Mutating an antibody Fv against a bacterial nitroreductase

The target was a bacterial nitroreductase: MNLKELIRSRRTIHQFKDEPVSWDLVEEALELSLWAPNHKLTEPWRYISANPEQRQQLVDLAVDLKKQKESEFSETKEKALRKKLSAPAHWIFLGISKSADPRTFEEDQATMACSVQIISLVLWEKGIGTKWSTGKFSIHPETYKILDISPDEIYLMGVLFIGIPDLIPAPPKKKAPGTFW

The starting Fv, with heavy (HC) and light (LC) chains each numbered sequentially, was: VH: EVQLQESGPSLVKPSQTLSLTCSVTGDSFGSKTSSWIRKFPGNKLEYMGYIFAFFQNQYHPSLKSRISITRDTSKNQHYLQLSSVTTEDTATYYCANSIRDYWGEGTLVTVSA VL: DIVLTQSPATLSVTPGDSVSLSCRASQSISKALHWYQQKSHESPRLLIKYADELLSGIPSRFSGSGSGTDFTLSINSVETEDFGMYFCQQPVQPPSTFGGGTKLEIK

Computed backbone of the complex, before any changes:
């Protein structure tokens, strides 16, 4: 698959098969993500995985937050959410080291987004899908406690779900980005 | 070509901290990641842990309270520290790259009074 | 933890024999299984990745097969340089685990 085909075919995956993915493939993608452009070479990327116990605690948190948001959250909806969150083979929390300089902090967020896109394309070439989720549970204060990380040192930008696609969405219709000169 | 080499003491007393260095040459990318594996007497292999520069370190659950893997990118070196060793930690220790197609020569560490 | 069980523990053969080494996983790992060789006084050497992908420089008499829980390393016409330990490894969930090994020795 050439680069143009890879870029055009990549989809965010919302439904994953409950199938294993080799961690070696994730490691390769993470190593390649270091080639993301990084102004001033701050190297701000922080990737955090969750062990099985932490992952269970995070699923519980996600369910609890949904219950708080919805006045009637059925047992059927809870079972569906737990199954959906358990299906991805890997979770990687996405963070950056905090900078006191606001410009550096803004630029560090941009290089993390570049890193995530590199990861997604590398994995997509291998038939592995991803979803970058920024839902409340992925950046919640309790998430920092569960992951054993300090909010004074790391700023979470969400979680990357990684797995074998169960459904590949149809490509979106692309509109012109506006008037060009 | 990537080359890895372990170095450190060959004899450590019980209750002390075992400290090993992995020196990497031939690929600056390899300086960002390292795995540590040990081989016990009787030919059993144990994956001890792995470090990626910007990733939270992953350690074998049985070693979590005693192990530290760190790096110095300016020296292209990775370090293994294993505290409170016992004779059961006697093994040949290897460093390897992330996909383990390059390994160091290994270093035998004996834990004995 | 995913447990890998290798059998037999020891396999005694004459050079020229063809052999098969077994690795069983305690749960499905799809094709995510690696095979290593370790000769006396050497470091482990990766032979096969992802069950059946032979690494560059490894003789074609080596092959791998399997998926799910049952995996096989085959050596067609064993040569004297092939004697040593063989390990399987699953890299599905960190930290990865190794099988207990099969010793291939001269009869």
């Amino acid at each position: 698959m050439n680069l143009k085909e890879l870029i055009r075919s990549r989809r965010t995956i919302h439904q994953f098969k409950d199938e294993p993915v080799s961690w070696d493939l994730v490691e390769e993608a993470l190593e390649l993500s270091l080639w993301a452009p990084n102004h001033k070479l701050t190297e701000p990327w922080r990737y955090i995985s969750a062990n099985p116990e932490q992952r269970q605690q995070l699923v519980d948190l996600a369910v609890d937050l949904k219950k708080q948001k919805e006045s009637e959250f059925s047992e059927t909806k809870e079972k569906a959410l737990r199954k959906k969150l358990s299906a991805p083979a890997h979770w990687i929390f996405l963070g950056i080291s905090k900078s006191a300089d606001p410009r550096t902090f803004e630029e560090d967020q941009a290089t993390m987004a570049c890193s995530v896109q590199i990861i997604s394309l590398v994995l997509w070439e291998k038939g592995i899908g991803t979803k970058w989720s920024t839902g409340k549970f992925s950046i919640h204060p309790e998430t920092y406690k569960i992951l054993d990380i300090s909010p004074d040192e790391i700023y979470l930008m969400g979680v990357l779900f990684i797995g074998i696609p169960d459904l590949i969405p149809a490509p979106p219709k692309k509109k012109a980005p506006g008037t060009f000169w | 070509e990537v080359q890895l080499q372990e170095s450190g003491p060959s004899l450590v007393k019980p209750s002390q901290t075992l400290s090993l260095t992995c020196s990497v040459t031939g690929d600056s990318f390899g300086s960002k990641t390292s795995s540590w594996i040990r081989k016990f007497p009787g030919n059993k292999l144990e994956y001890m842990g792995y470090i990626f520069a910007f990733f939270q370190n992953q350690y074998h659950p049985s070693l979590k309270s005693r192990i530290s893997i760190t790096r110095d990118t300016s020296k292209n070196q990775h370090y293994l520290q294993l505290s409170s060793v016992t004779t059961e930690d006697t093994a040949t220790y290897y460093c390897a790259n992330s996909i383990r197609d390059y390994w160091g020569e290994g270093t035998l560490v004996t834990v004995s009074a | 933890d995913i447990v890998l069980t290798q059998s037999p523990a020891t396999l005694s053969v004459t050079p020229g024999d063809s052999v098969s080494l077994s690795c069983r996983a305690s749960q499905s790992i799809s094709k995510a299984l690696h095979w290593y060789q370790q000769k006396s006084h050497e470091s482990p050497r990766l032979l096969i990745k992802y069950a059946d992908e032979l690494l560059s420089g490894i003789p074609s008499r080596f092959s791998g097969s399997g998926s799910g829980t049952d995996f096989t390393l085959s050596i067609n016409s064993v040569e004297t340089e092939d004697f040593g330990m063989y390990f399987c490894q699953q890299p599905v969930q960190p930290p990865s685990t190794f099988g207990g090994g099969t010793k291939l020795e001269i009869k």

All structures and binding effects here were computed, and experiments would be needed to confirm them.

Round 1 introduced LC p.Ser96Arg, which was computed to be favorable. The serine in CDR-L3 had no stable partner, whereas arginine formed salt bridges with target Asp24 and Glu27. A long, positive side chain plausibly suited this acidic patch, although HC Arg100 gave up its own bridge to Asp24. This design became the template, the best so far and the base for further mutations.

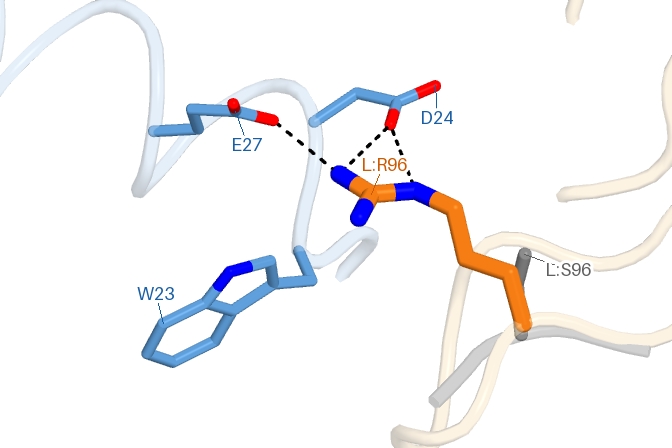
LC p.Ser96Arg, with the old side chain gray, the new one orange, and target Trp23, Asp24 and Glu27 blue. Throughout, dashed lines are the polar contacts of just the one model drawn; the text follows the consensus of the predictions, so the two can differ.

Round 2 paired HC p.Phe54Trp with LC p.Ser30Met, and the computed effect was strongly unfavorable. In CDR-H2, Phe54 had rested against target Leu34, Glu43 and Trp45, with a backbone hydrogen bond to Tyr47. Tryptophan reached Arg46 but lost Leu34 and that bond, suggesting the larger ring fitted poorly. LC Met30 kept serine's contact with target Pro20, though it may have shared the blame.

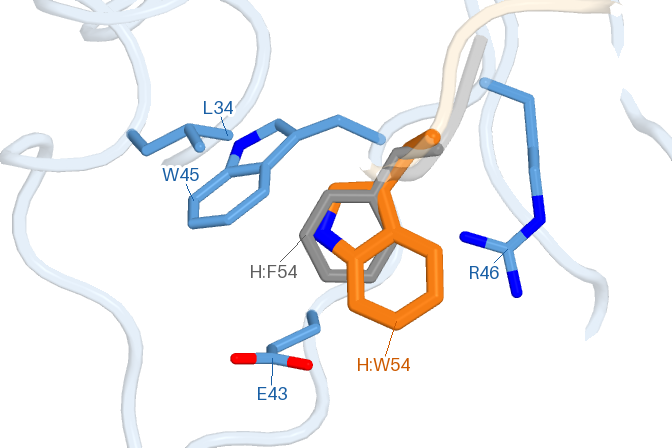
HC p.Phe54Trp beside target Leu34, Glu43, Trp45 and Arg46.

In round 3, HC p.Tyr50Pro and LC p.Arg96Tyr were together computed to be unfavorable. HC Tyr50 had hydrogen-bonded to target Trp23 and lain against it and Glu27, while proline only grazed Glu27. LC Tyr96 traded both salt bridges for contact with Trp23. HC Phe54 also lost its backbone bond, so proline may have disturbed CDR-H2 more widely.

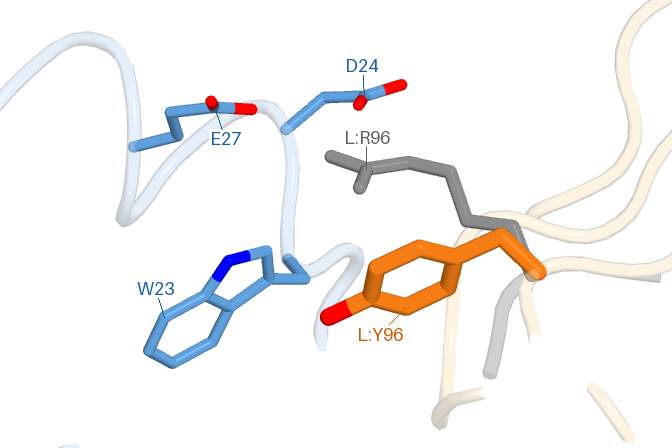
LC p.Arg96Tyr with target Trp23, Asp24 and Glu27.

Round 4, HC p.Ser98Asn with LC p.Tyr50His, was computed to be neutral, and the template stayed. Like serine, asparagine in CDR-H3 only brushed target Asp24 and Glu27. The smaller histidine ring in CDR-L2 kept target Leu25 but let go of Ser22, a contact that appeared dispensable.

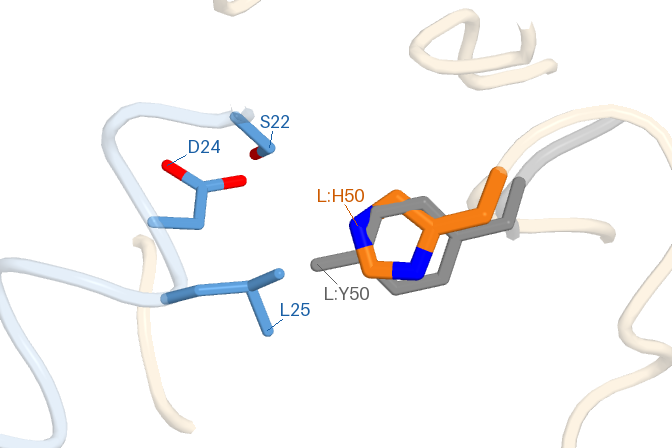
LC p.Tyr50His near target Ser22, Asp24 and Leu25.

Round 5 tested LC p.Arg96Val alone, with an unfavorable computed result. Short and uncharged, valine lost the bridges to target Asp24 and Glu27 and found no lasting contact of its own. HC Arg100 returned to Asp24, apparently without making up the difference.

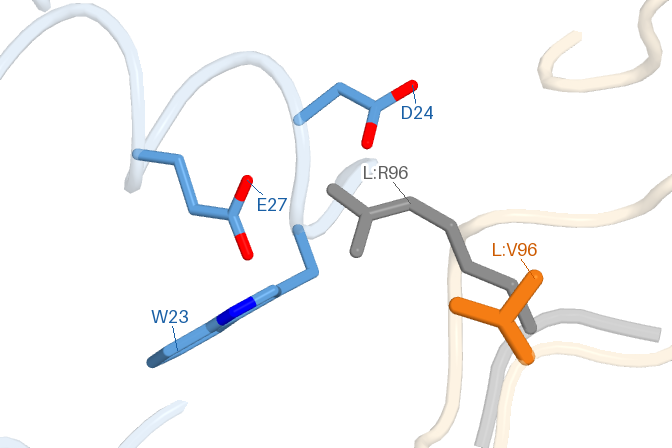
LC p.Arg96Val with target Trp23, Asp24 and Glu27.

For round 6, HC p.Phe54Leu plus LC p.Val92Phe was computed to be unfavorable. Leucine only skimmed the target surface around Leu34 and Trp45, and both it and HC Gln56 lacked the earlier backbone bonds to target Tyr47. LC Phe92 kept target Pro20 and added Ser22 and a backbone bond to Trp23, but the loosened CDR-H2 probably outweighed those gains.

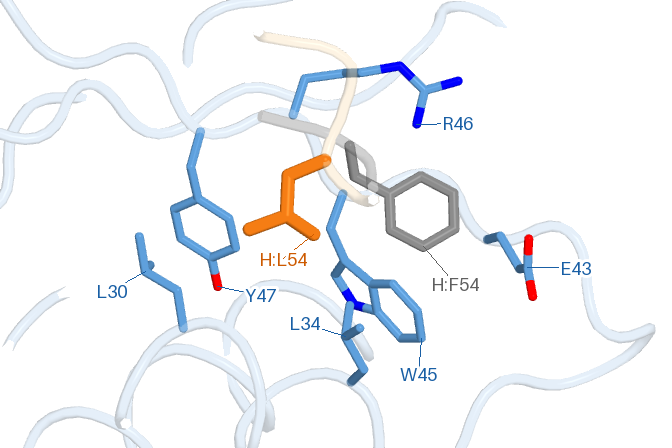
HC p.Phe54Leu among target Leu30, Leu34, Glu43, Trp45, Arg46 and Tyr47.

Round 7 combined LC p.Ala32Gln and LC p.Pro91His, a pair computed to be unfavorable. Glutamine in CDR-L1 settled against target Ser22, which alanine had hardly reached. Histidine hydrogen-bonded to the same serine and retained proline's contacts with Trp23 and Asp24. However, HC Tyr50 lost target Trp23 and LC Tyr50 lost Ser22, perhaps because two larger side chains crowded the site.

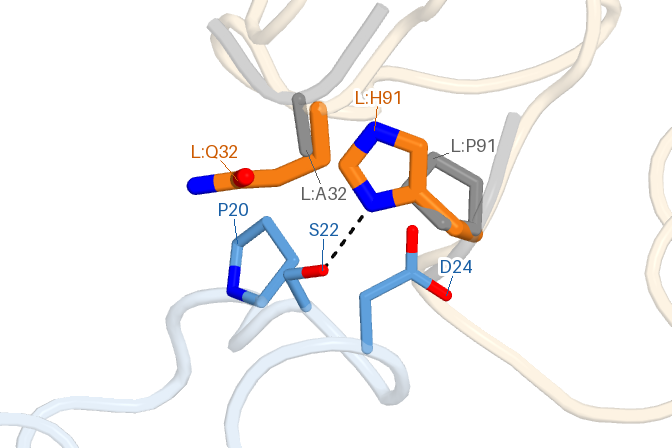
LC p.Pro91His and LC p.Ala32Gln around target Pro20, Ser22 and Asp24.

Round 8 brought HC p.Phe55Arg and LC p.Pro91Gln, and the computation came out unfavorable. HC Phe55 had occupied a largely hydrophobic patch of target Trp23, Leu30, Tyr47 and Ser49. Arginine bridged to target Glu153 instead, and neighboring HC Phe54 lost its usual packing. LC Gln91 kept proline's contacts and added target Ser22, making the lost aromatic packing the likelier cause.

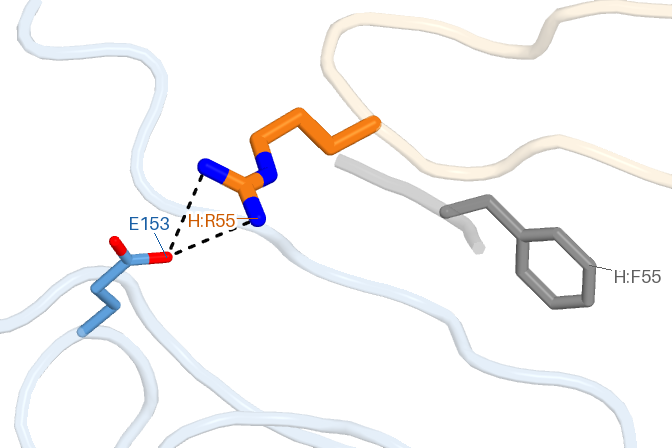
HC p.Phe55Arg with target Glu153, the old binder overlaid on the new pose.

In round 9, HC p.Arg100Tyr by itself was computed to be unfavorable. In the template, this CDR-H3 arginine formed a salt bridge with target Glu31, whereas tyrosine made no consistent contact. Losing a positive charge beside an acidic helix was the likely cost.

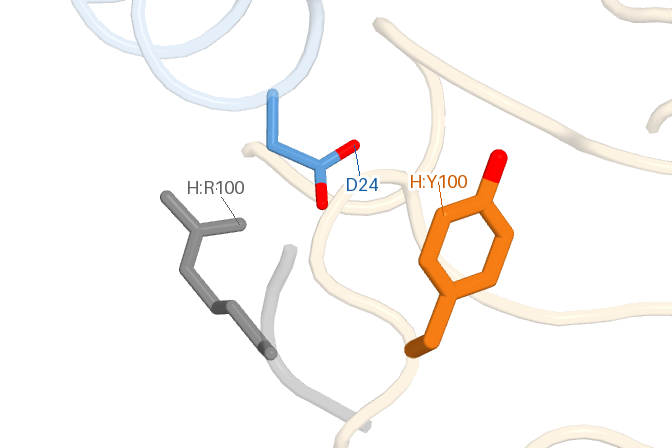
HC p.Arg100Tyr with target Asp24, the old binder overlaid on the new pose.

Round 10 joined HC p.Tyr50Gly to LC p.Tyr50Trp and was computed to be strongly unfavorable. The HC tyrosine had contacted target Trp23 and Glu27, and the LC tyrosine Ser22 and Leu25. The variant could not be placed reliably on the target, so no new contacts were available to explain the result.

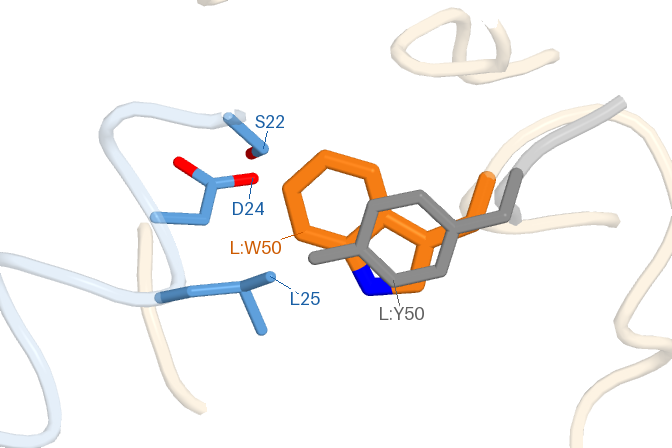
LC p.Tyr50Trp near target Ser22, Asp24 and Leu25, the variant overlaid on the earlier design's pose.

LC p.Arg96Leu, in round 11, made essentially no computed difference and was not kept. Like valine, leucine lost the bridges to target Asp24 and Glu27 and had no stable partner, while HC Arg100 picked up Asp24. The contacts did not explain why leucine fared better than valine, but the bridges from this position were evidently not essential.

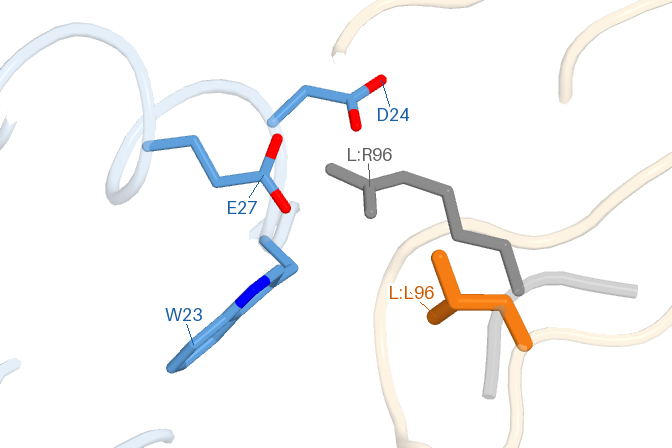
LC p.Arg96Leu with target Trp23, Asp24 and Glu27.

Round 12 made HC p.Phe52Met and LC p.Pro94Ile, which were computed to be favorable and both entered the template. Methionine in CDR-H2 kept target Leu30 and Glu31, released Leu34 and Tyr47, and gained Glu27. Isoleucine sat against target Trp23 as proline had, and LC Val92 gained target Val21. A flexible methionine may have followed the helix better, or isoleucine may have covered the tryptophan better, but neither was tested alone.

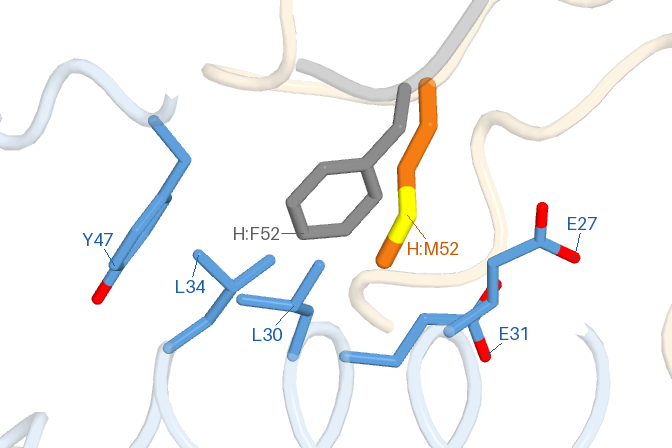
HC p.Phe52Met beside target Glu27, Leu30, Glu31, Leu34 and Tyr47.

With LC p.Tyr50His and LC p.Pro91His, round 13 was computed to be neutral, leaving the template unchanged. LC His50 again held target Leu25 and dropped Ser22, while LC His91 added a hydrogen bond to Ser22. The exchange may simply have balanced out.

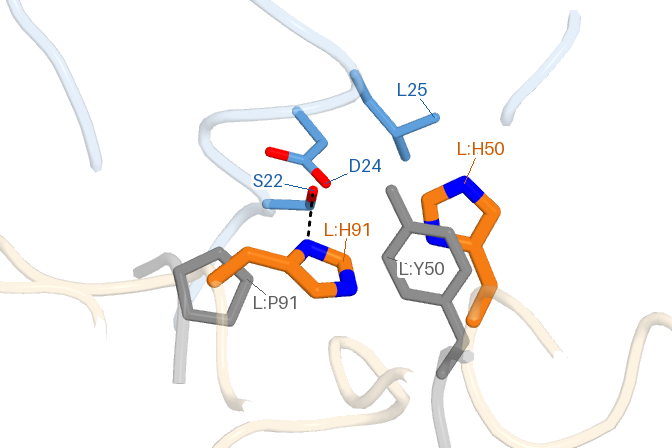
LC p.Pro91His and LC p.Tyr50His with target Ser22, Asp24 and Leu25.

Round 14 tried LC p.Ile29Leu with LC p.Pro91Ser, and the computed effect was favorable, so both were carried forward. Serine hydrogen-bonded to target Ser22 and preserved the backbone bond to Trp23, though proline's packing on Asp24 and the LC His34 bond to it were lost. Leucine in CDR-L1, like isoleucine, scarcely reached target Pro20. A small polar residue plausibly suited LC position 91, but an indirect contribution from leucine remained possible.

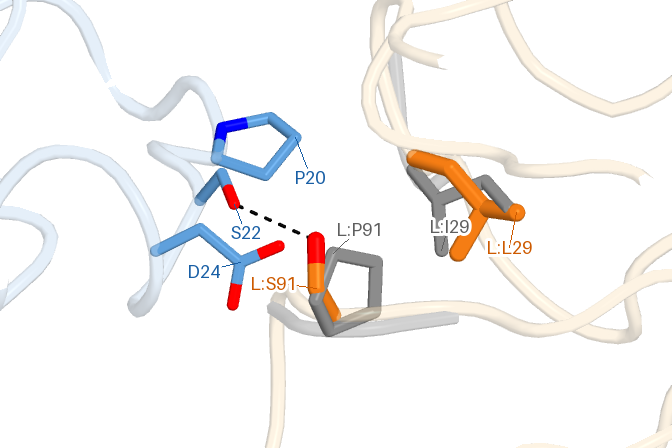
LC p.Pro91Ser and LC p.Ile29Leu near target Pro20, Ser22 and Asp24.

In round 15, HC p.Arg100Tyr with LC p.Ser91Phe was computed to be strongly unfavorable. Tyrosine lost the arginine's salt bridge, which in this template went to target Asp24. Phenylalanine spread over target Trp23, Asp24 and Glu27 but gave up the Ser22 hydrogen bond, and LC Arg96 also lost Asp24. Covering an acidic residue while removing its positive partners was probably costly.

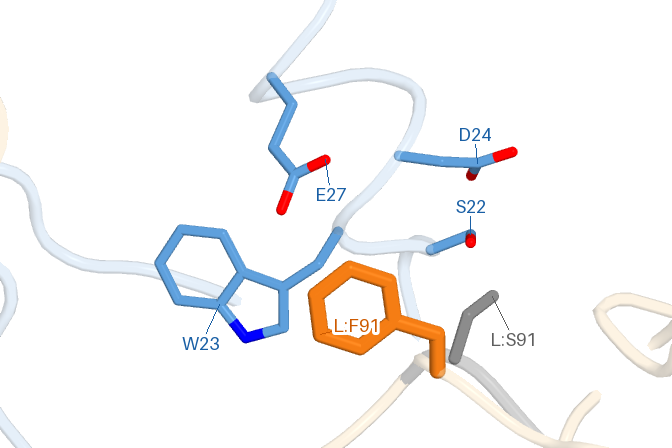
LC p.Ser91Phe against target Ser22, Trp23, Asp24 and Glu27.

The best design came from round 14 and was computed to be far more favorable than the start. It carried HC p.Phe52Met together with LC p.Ile29Leu, p.Pro91Ser, p.Pro94Ile and p.Ser96Arg.

Its sequence was: VH: EVQLQESGPSLVKPSQTLSLTCSVTGDSFGSKTSSWIRKFPGNKLEYMGYIMAFFQNQYHPSLKSRISITRDTSKNQHYLQLSSVTTEDTATYYCANSIRDYWGEGTLVTVSA VL: DIVLTQSPATLSVTPGDSVSLSCRASQSLSKALHWYQQKSHESPRLLIKYADELLSGIPSRFSGSGSGTDFTLSINSVETEDFGMYFCQQSVQIPRTFGGGTKLEIK

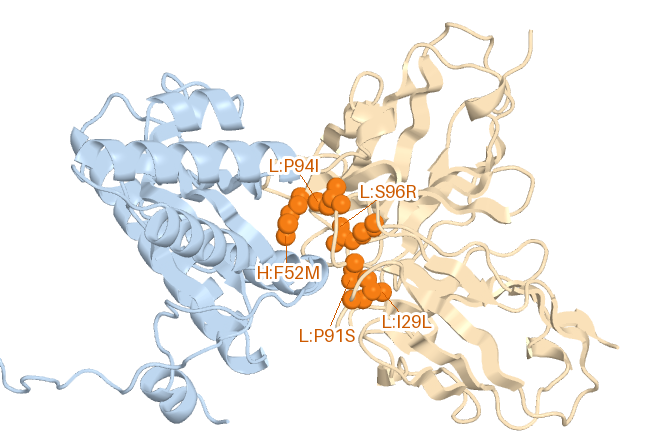
The final complex, with the target pale blue, the binder pale orange, and side chains that differ from the start as orange spheres.

Overall, the predictions favored hydrophobic packing beside positive charge. HC Phe54 and Phe55 covered the target surface formed by Trp23, Leu30, Leu34, Trp45 and Tyr47, with backbone bonds from HC Phe54 and Gln56 to Tyr47. Nonpolar HC Met52 and LC Ile94, favored as a pair, packed alongside. The target's acidic Asp24, Glu27 and Glu31 were best met by arginines at HC 100 and LC 96, although leucine was tolerated at the latter. Near target Ser22, the preference was for a small hydrogen-bonding serine at LC 91, accompanied by LC Leu29.

The predictions argued against valine at LC 96 and tyrosine at HC 100. On the less direct evidence of paired mutations, they also discouraged resizing HC Phe54, putting a charge at HC 55, replacing HC Tyr50 with proline or glycine, and placing a bulky hydrophobic ring at LC 91 over the acidic patch.